The target is a DNA polymerase beta domain-containing protein from Nitrospirota, and the sequence shown may be one domain of it. The binder is a nanobody, a single antibody domain that contacts its target mainly through three loops, CDR1, CDR2 and CDR3. Every structure and every ranking described here is a computational prediction; none of it has been measured in an assay. Residues are numbered sequentially along each chain as shown, not by an antibody numbering scheme.

Target sequence: MLKRKPSSLLEVIGVLREHKDTLVNKFGVTDIAVFGSYVRNEQKKRSDIDILVELKQEYETFNNYMELVFFLEKKMRGKVDVVMKEGIRKELRSIILQEAVPV

Starting nanobody sequence: QVQLVESGGGLVQAGGSLRLSCAASESLFSFRAVGWFRQAPGPEREFVATIVIRPDLTYYRNSVKGRFTISRDNAKNTVYLQMNNMKPEDTAVYYCAALGDSPDDGEGEFQYWGQGTQVTVSS

Folding the sequences together gives this model.
Amino acid sequence: MLKRKPSSLLEVIGVLREHKDTLVNKFGVTDIAVFGSYVRNEQKKRSDIDILVELKQEYETFNNYMELVFFLEKKMRGKVDVVMKEGIRKELRSIILQEAVPV
Amino acid sequence: QVQLVESGGGLVQAGGSLRLSCAASESLFSFRAVGWFRQAPGPEREFVATIVIRPDLTYYRNSVKGRFTISRDNAKNTVYLQMNNMKPEDTAVYYCAALGDSPDDGEGEFQYWGQGTQVTVSS
Repeated sequence: MLKRKPSSLLEVIGVLREHKDTLVNKFGVTDIAVFGSYVRNEQKKRSDIDILVELKQEYETFNNYMELVFFLEKKMRGKVDVVMKEGIRKELRSIILQEAVPV
Repeated sequence: QVQLVESGGGLVQAGGSLRLSCAASESLFSFRAVGWFRQAPGPEREFVATIVIRPDLTYYRNSVKGRFTISRDNAKNTVYLQMNNMKPEDTAVYYCAALGDSPDDGEGEFQYWGQGTQVTVSS
């Protein structure tokens, strides 16, 4: 049980693995990865946690997305930026996909 | 004291276009999401479109995809709904709504609402 916001990539991955069944079964997650400052070991206390996801097509709704975000923020005790793989801006796609660490 | 003010509603012929504006009384970055809902005669207000402020994602009701576009101007604290190829079933009162970005805000429910603007699409 996490008592504070994760300070390392390993801690972020641990939270995601702990809740993987919920992510898959409730929110329709088919793929999940960490990217951004936690992967580059550049995170600060106020850094958001950057998560890349794929969802089953029937789960790609605003309500499901926001519930997923709030669920992760509760478990991470901090702000989480959830990025859909299909929603990555074109100019950032190769950078994000190359650095992403799958869970 | 968040205020949302809609404008741009009116009468339009089928196939025509309208652009709705939602001016917020504070920075858009104080919100998680801003969106548009509508209510035709009937019991429920229905989702139309939202923009998640960070990481700038948009979502649409299936029946408006390809016809409606939500966008924003951060400098003007304004969110827009461009409505093209309008149909009689788009007739409704359109409401702007915002979801707060504070940890103390209610989860999952839009807290701030405008008064609405009437949109009528004639055949």

In the starting model, the nanobody sits against a helical surface of the target and the strand beside it. Phe62 of the target is the hub: Ala33 in CDR1, Thr50, Val52 and Tyr59 in CDR2, Phe110 in CDR3 and the framework residue Phe47 all pack against it. Leu57 and Tyr59 also reach target Tyr65, while Leu99 in CDR3 covers target Phe70. Charged pairs surround this greasy center. Binder Arg32 pairs with target Glu73, Arg54 with Asp48, and Asp101 with Lys79. Arg32 also lies close to Lys79, which carries the same charge. Pro55, in CDR2, rests on Val83 of the target strand.

Each variant below is compared with the working design, meaning the best design so far.

## Variant 1: Gly108Asn

This swap in CDR3 ranks higher than the starting design and becomes the working design. Gly108 has no side chain and makes only a slight contact with target Phe70. Asn108 lies near Asn63, Met66, Glu67 and Phe70, though each of these contacts is light. Elsewhere, Leu57 now packs on Met84 and Ser102 on Phe70. A likely reason for the gain is that a modest polar side chain fills space that glycine leaves empty, at a spot where the target offers both polar and apolar neighbors.

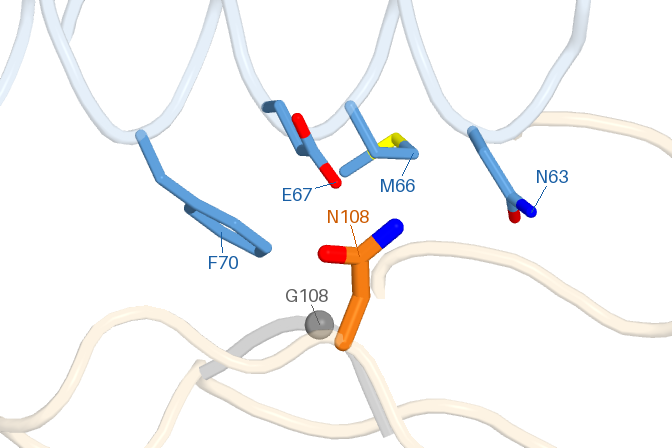
Gly108Asn beside target residues Asn63, Met66, Glu67 and Phe70, with the old side chain in gray, the new one in orange and the target in blue. Throughout, dashed lines are the polar contacts of just the one model drawn; the text goes by what most predictions agree on, which may be fewer bonds.

## Variant 2: Arg32Lys/Ala33Ser

This pair of CDR1 swaps ranks lower, so the working design is unchanged. Arg32 packs on target Phe70 and forms a salt bridge with Glu73. Lys32 keeps both contacts and adds Met66, while Ser33 still packs on Phe62 as Ala33 does. Asn108 gains a contact with Glu67, but Ser102 loses Phe70. These small changes do not clearly explain the predicted loss, and because the swaps come together, neither can be singled out.

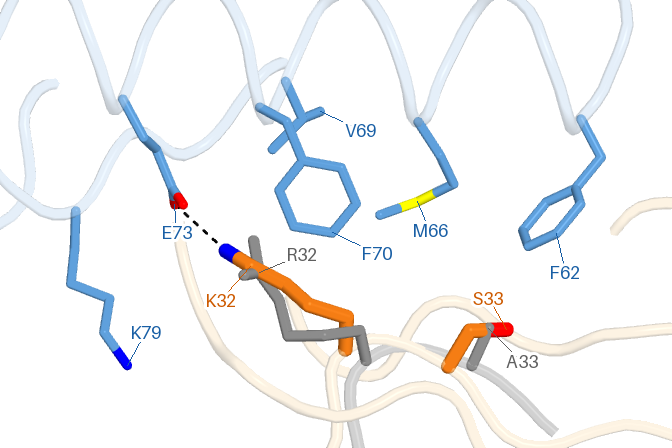
Arg32Lys and Ala33Ser near target residues Phe62, Met66, Val69, Phe70, Glu73 and Lys79.

## Variant 3: Pro55Asn

Predicted binding is far stronger with this CDR2 swap, which is carried forward. Pro55 offers the target only an apolar contact with Val83. Asn55 instead hydrogen-bonds to target Tyr65 and Asp81, and its side chain also bonds to the backbone of Val82. The neighboring Arg54 now packs on Asp81 while keeping its salt bridge with Asp48. The gain probably reflects a polar side chain meeting polar groups on the target that proline's side chain cannot satisfy.

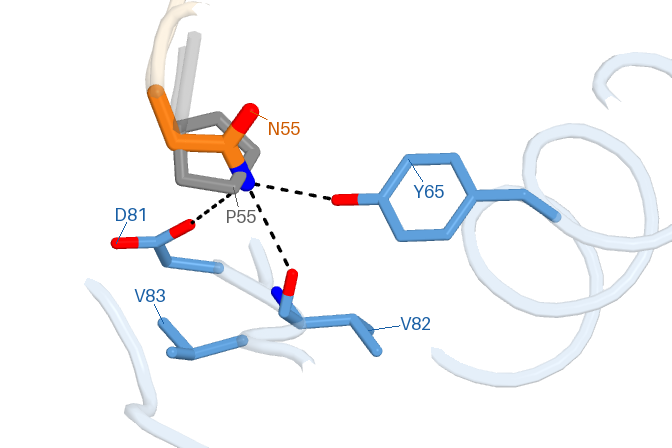
Pro55Asn facing target residues Tyr65, Asp81, Val82 and Val83.

## Variant 4: Arg32Leu

The swap is predicted to destabilize the complex by a large margin, and it is set aside. In the working design, Arg32 packs on Phe70 and pairs with Glu73 of the target, despite the nearby positive charge of Lys79. For Leu32 the model gives no trustworthy placement, so its contacts cannot be compared. Leucine could in principle still cover Phe70, but it has no charge to offer Glu73, and that is the likeliest source of the loss.

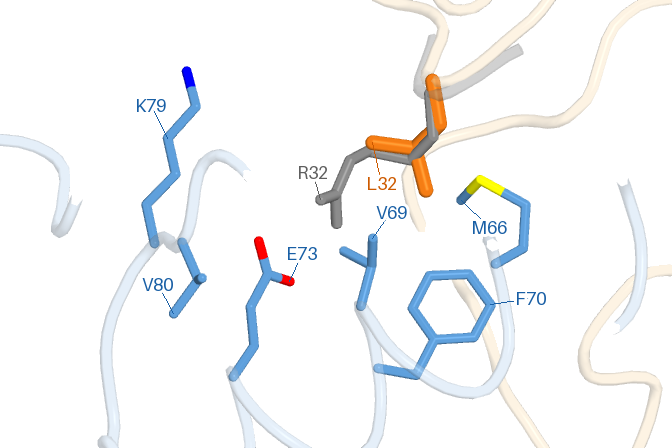
Arg32Leu near target residues Met66, Val69, Phe70, Glu73, Lys79 and Val80.

## Variant 5: Tyr59Leu

With leucine at this CDR2 position the variant ranks far lower, and the working design stands. Tyr59 spans target residues Thr61, Phe62 and Tyr65. Leu59 keeps the two aromatic neighbors but no longer reaches Thr61. Other contacts shift too: Phe47 packs on Phe62 again, whereas Val52 loses Phe62 and Leu99 loses Phe70. Leucine is apolar but smaller than tyrosine and not aromatic, so it may simply cover too little of this surface.

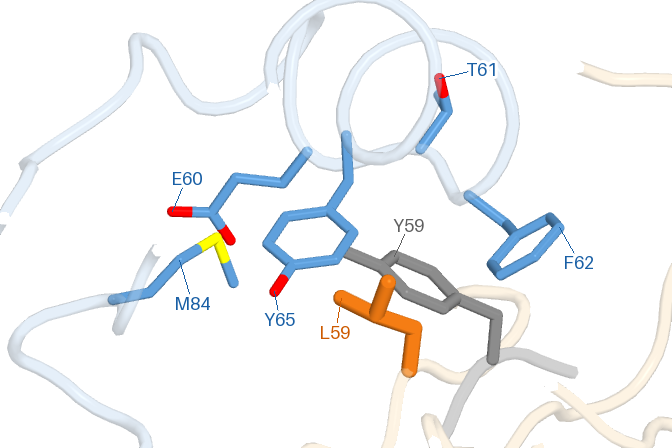
Tyr59Leu against target residues Glu60, Thr61, Phe62, Tyr65 and Met84.

## Variant 6: Leu57Asp

Here the predicted loss is large, and the swap is not kept. Leu57, in CDR2, packs on target Tyr65 and Met84, a largely apolar pair. With Asp57 the model finds no dependable way to dock the nanobody, so there is no new set of contacts to read. The probable problem is a negative charge placed where the target presents mostly greasy surface and no positive partner is seen.

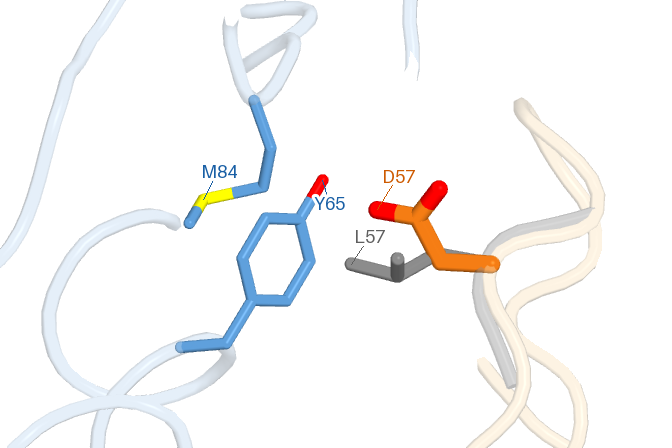
Leu57Asp, laid onto the earlier design's pose, beside target residues Tyr65 and Met84.

## Variant 7: Tyr59Arg

This second swap at position 59 also ranks far lower, leaving the working design in place. Tyr59 packs on Thr61, Phe62 and Tyr65 of the target. No reliable pose emerges for the arginine variant, so what Arg59 would touch remains unknown. Arginine is long enough to cover a good deal of surface, which suggests that size alone is not sufficient here; a flexible, charged chain is likely a poor replacement for an aromatic ring over Phe62.

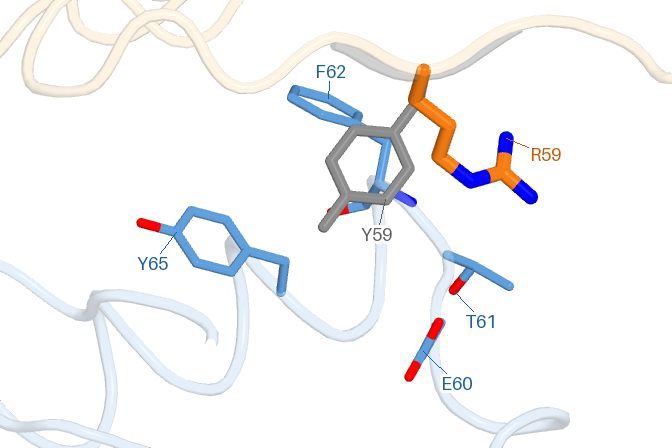
Tyr59Arg, laid onto the earlier design's pose, near target residues Glu60, Thr61, Phe62 and Tyr65.

## Variant 8: Asn55Phe

Predicted binding is far weaker, and Asn55 stays. Phe55 packs on target Asp81 and Val83, but all of asparagine's hydrogen bonds, to Tyr65, Asp81 and the backbone of Val82, are gone. Arg54 now forms a salt bridge with Asp81 in place of its earlier packing there, which does not rescue the ranking. A large apolar ring cannot replace those polar contacts, and that is the plainest reading of the result.

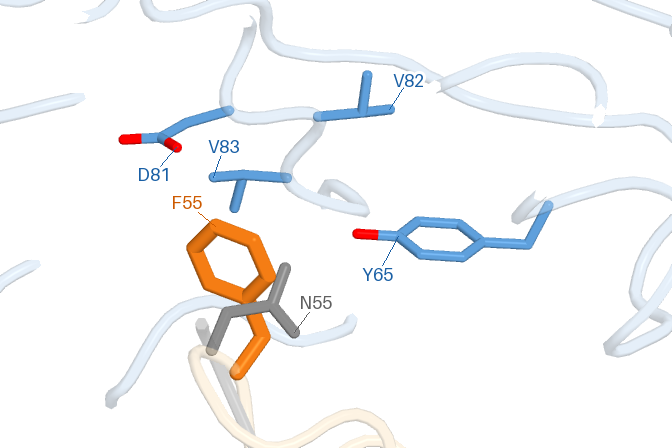
Asn55Phe facing target residues Tyr65, Asp81, Val82 and Val83.

## Variant 9: Asn55Ala

Trimming the same side chain to alanine gives a variant that ranks lower, and the working design remains as it was. Ala55 only grazes target Tyr65 and Val82, and it forms none of the hydrogen bonds that Asn55 makes. Arg54 also loses its packing on Asp81. Alanine is small and brings no bulk to the site, so the loss probably comes from the missing polar group.

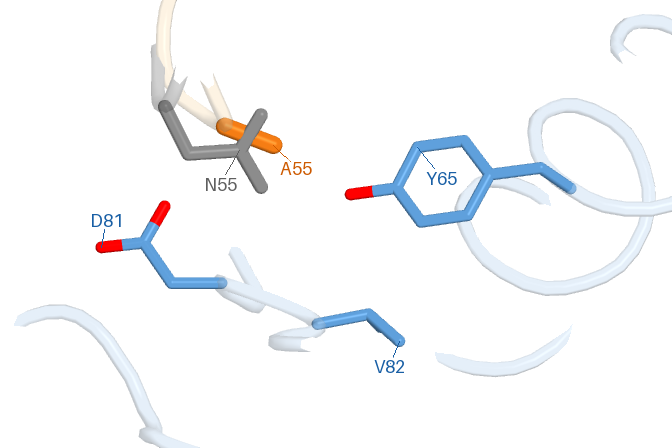
Asn55Ala near target residues Tyr65, Asp81 and Val82.

## Variant 10: Ala33Val/Tyr59Asp

Together these swaps are predicted to destabilize the complex strongly, and neither is carried forward. In the working design, Ala33 packs on target Phe62, and Tyr59 covers Thr61, Phe62 and Tyr65. The model yields no pose firm enough to show where Val33 or Asp59 would go. Losing an aromatic ring for a short, negatively charged side chain over Phe62 is a plausible cause, but the extra bulk of valine at position 33 may contribute, and the pair does not separate the two.

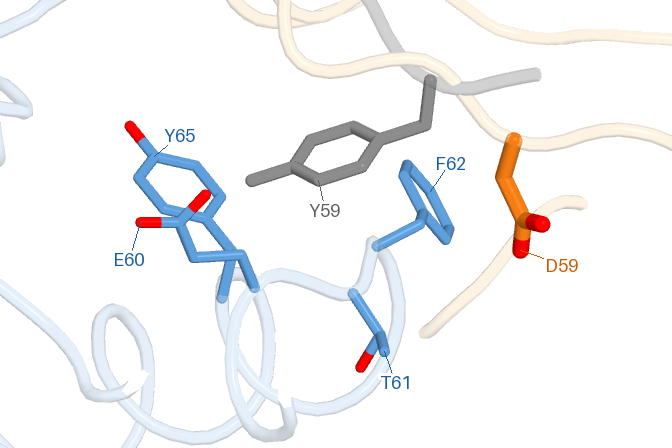
Tyr59Asp, one of the two swaps, near target residues Glu60, Thr61, Phe62 and Tyr65.

## Variant 11: Asn55Ser

The variant ranks lower than the working design, which is retained. Ser55 keeps a hydrogen bond to target Tyr65 but loses those to Asp81 and the backbone of Val82. Arg54 stops packing on Asp81, while Asn108 picks up a hydrogen bond to Asn63. Serine is polar but shorter than asparagine, so it probably satisfies only part of what this stretch of the target offers.

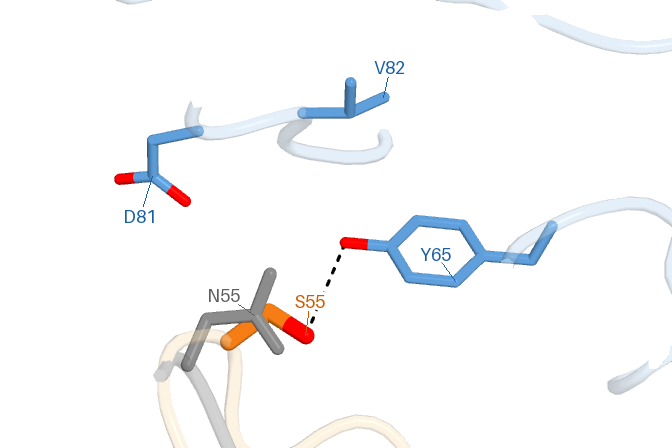
Asn55Ser facing target residues Tyr65, Asp81 and Val82.

## Variant 12: Ser102Leu

This CDR3 swap leaves the ranking about level, and the working design is kept. Ser102 packs on target Phe70, and so does Leu102. Leucine brings more apolar surface to an aromatic neighbor, yet no clear predicted gain follows. The unchanged contact fits the flat outcome and suggests that this position has little influence on the interface.

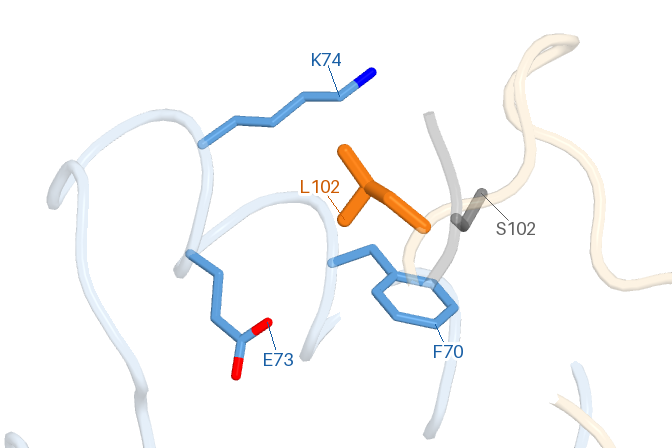
Ser102Leu near target residues Phe70, Glu73 and Lys74.

## Variant 13: Gly106Ser

Again there is no real change in ranking, and Gly106 stays. This CDR3 residue makes only a faint contact with target Glu67, and Ser106 has no lasting contact with the target at all. With so little interaction on either side of the swap, a neutral result is unsurprising: the position appears to lie at the margin of the interface.

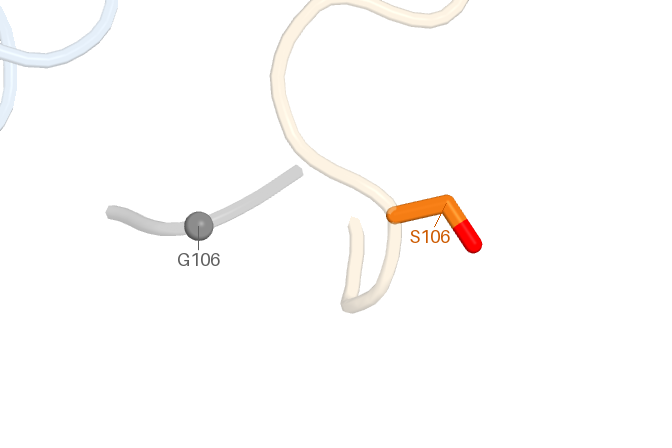
Gly106Ser, with the old binder laid onto the new pose and no target residue close enough to be drawn.

## Variant 14: Arg32Glu/Leu57Val

The predicted loss is large for this pair, and the working design is unchanged. Arg32 packs on Phe70 and pairs with Glu73 of the target; Leu57 packs on Tyr65 and Met84. Neither Glu32 nor Val57 can be placed with confidence. Glutamate would put a negative charge where arginine meets a negative residue, which probably hurts. Valine also shortens the apolar side chain at position 57, and its share of the loss cannot be told apart.

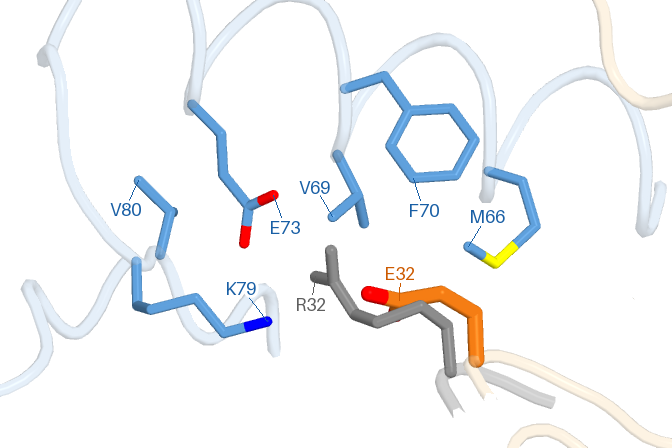
Arg32Glu, one of the two swaps, near target residues Met66, Val69, Phe70, Glu73, Lys79 and Val80.

## Variant 15: Leu57Ile/Tyr59Phe

This CDR2 pair ranks higher and becomes the new working design. Ile57 keeps its packing on target Tyr65 but gives up Met84. Phe59 retains Thr61, Phe62 and Tyr65, and adds Glu60 and Met84. Val52 loses its contact with Phe62. The broader packing of Phe59 may account for the gain, and it implies that the ring at position 59 matters more than tyrosine's hydroxyl. The two swaps were not tested apart, however, so the credit stays shared.

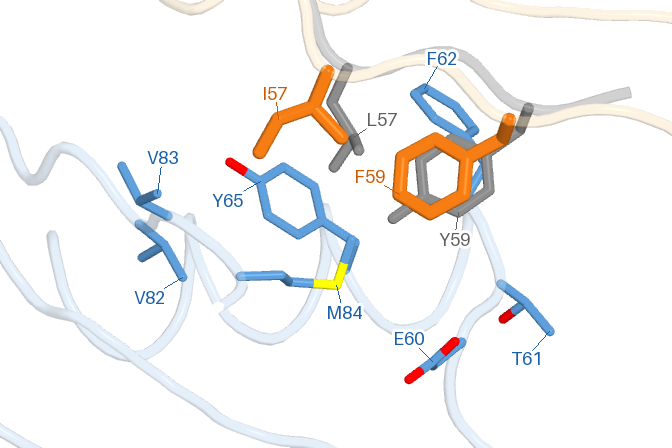
Leu57Ile and Tyr59Phe near target residues Glu60, Thr61, Phe62, Tyr65, Val82, Val83 and Met84.

## Variant 16: Asn55Thr

Measured against the updated working design, this variant ranks lower and is dropped. Thr55 keeps the hydrogen bond to target Tyr65 and packs on Asp81 and Val83, and Arg54 gains a salt bridge with Asp81. What disappears is asparagine's hydrogen bonding to Asp81 and to the backbone of Val82. Since the other contacts are kept or increased, those missing bonds are the likeliest reason for the predicted loss.

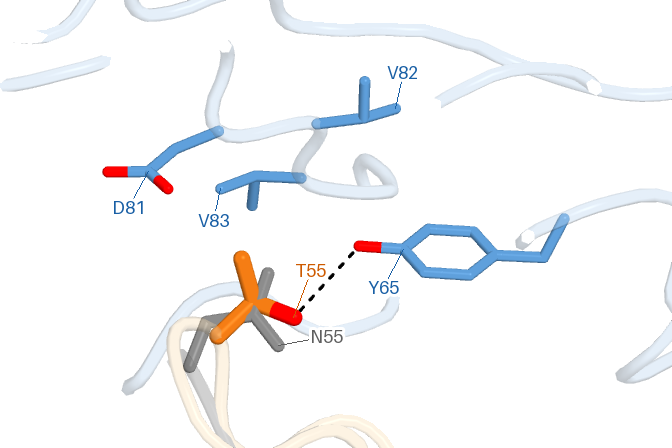
Asn55Thr facing target residues Tyr65, Asp81, Val82 and Val83.

## Variant 17: Arg32Tyr

Predicted binding is far weaker, so Arg32 is retained. Tyr32 packs on target Phe62 but gives up both Phe70 and the salt bridge with Glu73. Arg54 turns to Glu73 and to the backbone of Val80, abandoning its salt bridge with Asp48. Val52 regains Phe62, while Leu99 loses Phe70. An uncharged aromatic side chain cannot pair with Glu73, and the rearrangement around it does not appear to make up for that.

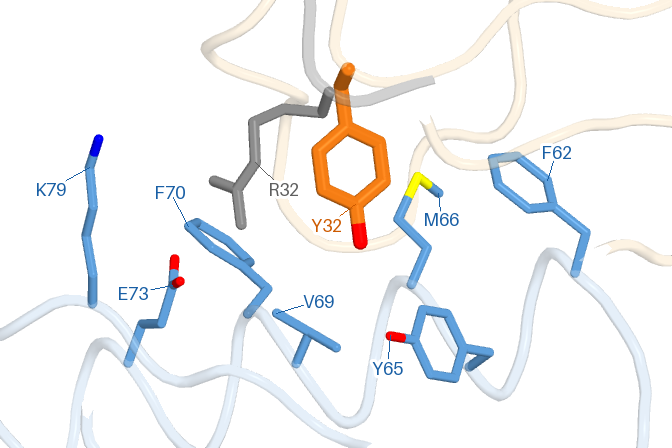
Arg32Tyr near target residues Phe62, Tyr65, Met66, Val69, Phe70, Glu73 and Lys79.

## The overall best design

The best design is the one that carries Gly108Asn, Pro55Asn, Leu57Ile and Tyr59Phe. It ranks far higher than the starting nanobody, and its predicted interface is confident.

Final nanobody sequence: QVQLVESGGGLVQAGGSLRLSCAASESLFSFRAVGWFRQAPGPEREFVATIVIRNDITFYRNSVKGRFTISRDNAKNTVYLQMNNMKPEDTAVYYCAALGDSPDDGENEFQYWGQGTQVTVSS

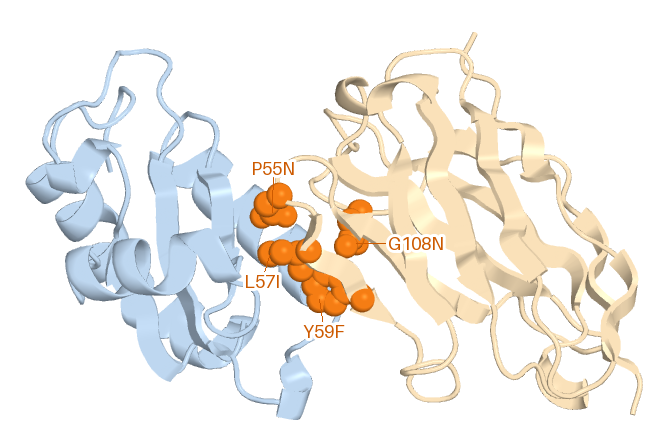
The whole final complex, with the target in pale blue, the nanobody in pale orange and the side chains that differ from the start as orange spheres.

## What this target wants from a binder

The predictions favor an apolar center anchored on target Phe62 and Tyr65, with polar and charged contacts placed precisely around it.

Position 59 calls for an aromatic side chain. Phenylalanine and tyrosine both appear in leading designs, whereas leucine and arginine rank far lower, as does aspartate when paired with a swap at position 33. Position 57 favors a branched apolar residue, leucine or isoleucine, and aspartate there is best avoided. Valine remains unresolved, because it was tried only alongside a charge reversal at position 32.

Position 55 wants asparagine, which reaches Tyr65, Asp81 and the backbone of Val82 together. Proline, phenylalanine, alanine, serine and threonine all rank lower, and none reproduces the full set of hydrogen bonds.

Position 32 favors arginine, facing Glu73 and Phe70. Leucine and tyrosine, which lack its charge, cost a great deal in the predictions. Glutamate and lysine also appear in lower-ranked variants, but always with a second swap, so their own effects are less certain.

In CDR3, asparagine at position 108 is favored over glycine, while positions 102 and 106 tolerate the swaps tried and offer little leverage. Asp101, opposite Lys79, and Arg54, opposite Asp48, were never varied; their charge pairing in the final model makes them sensible to keep. Above all, the predictions advise against putting charge over the Phe62 and Tyr65 surface, or trading asparagine's hydrogen bonds at position 55 for bulk.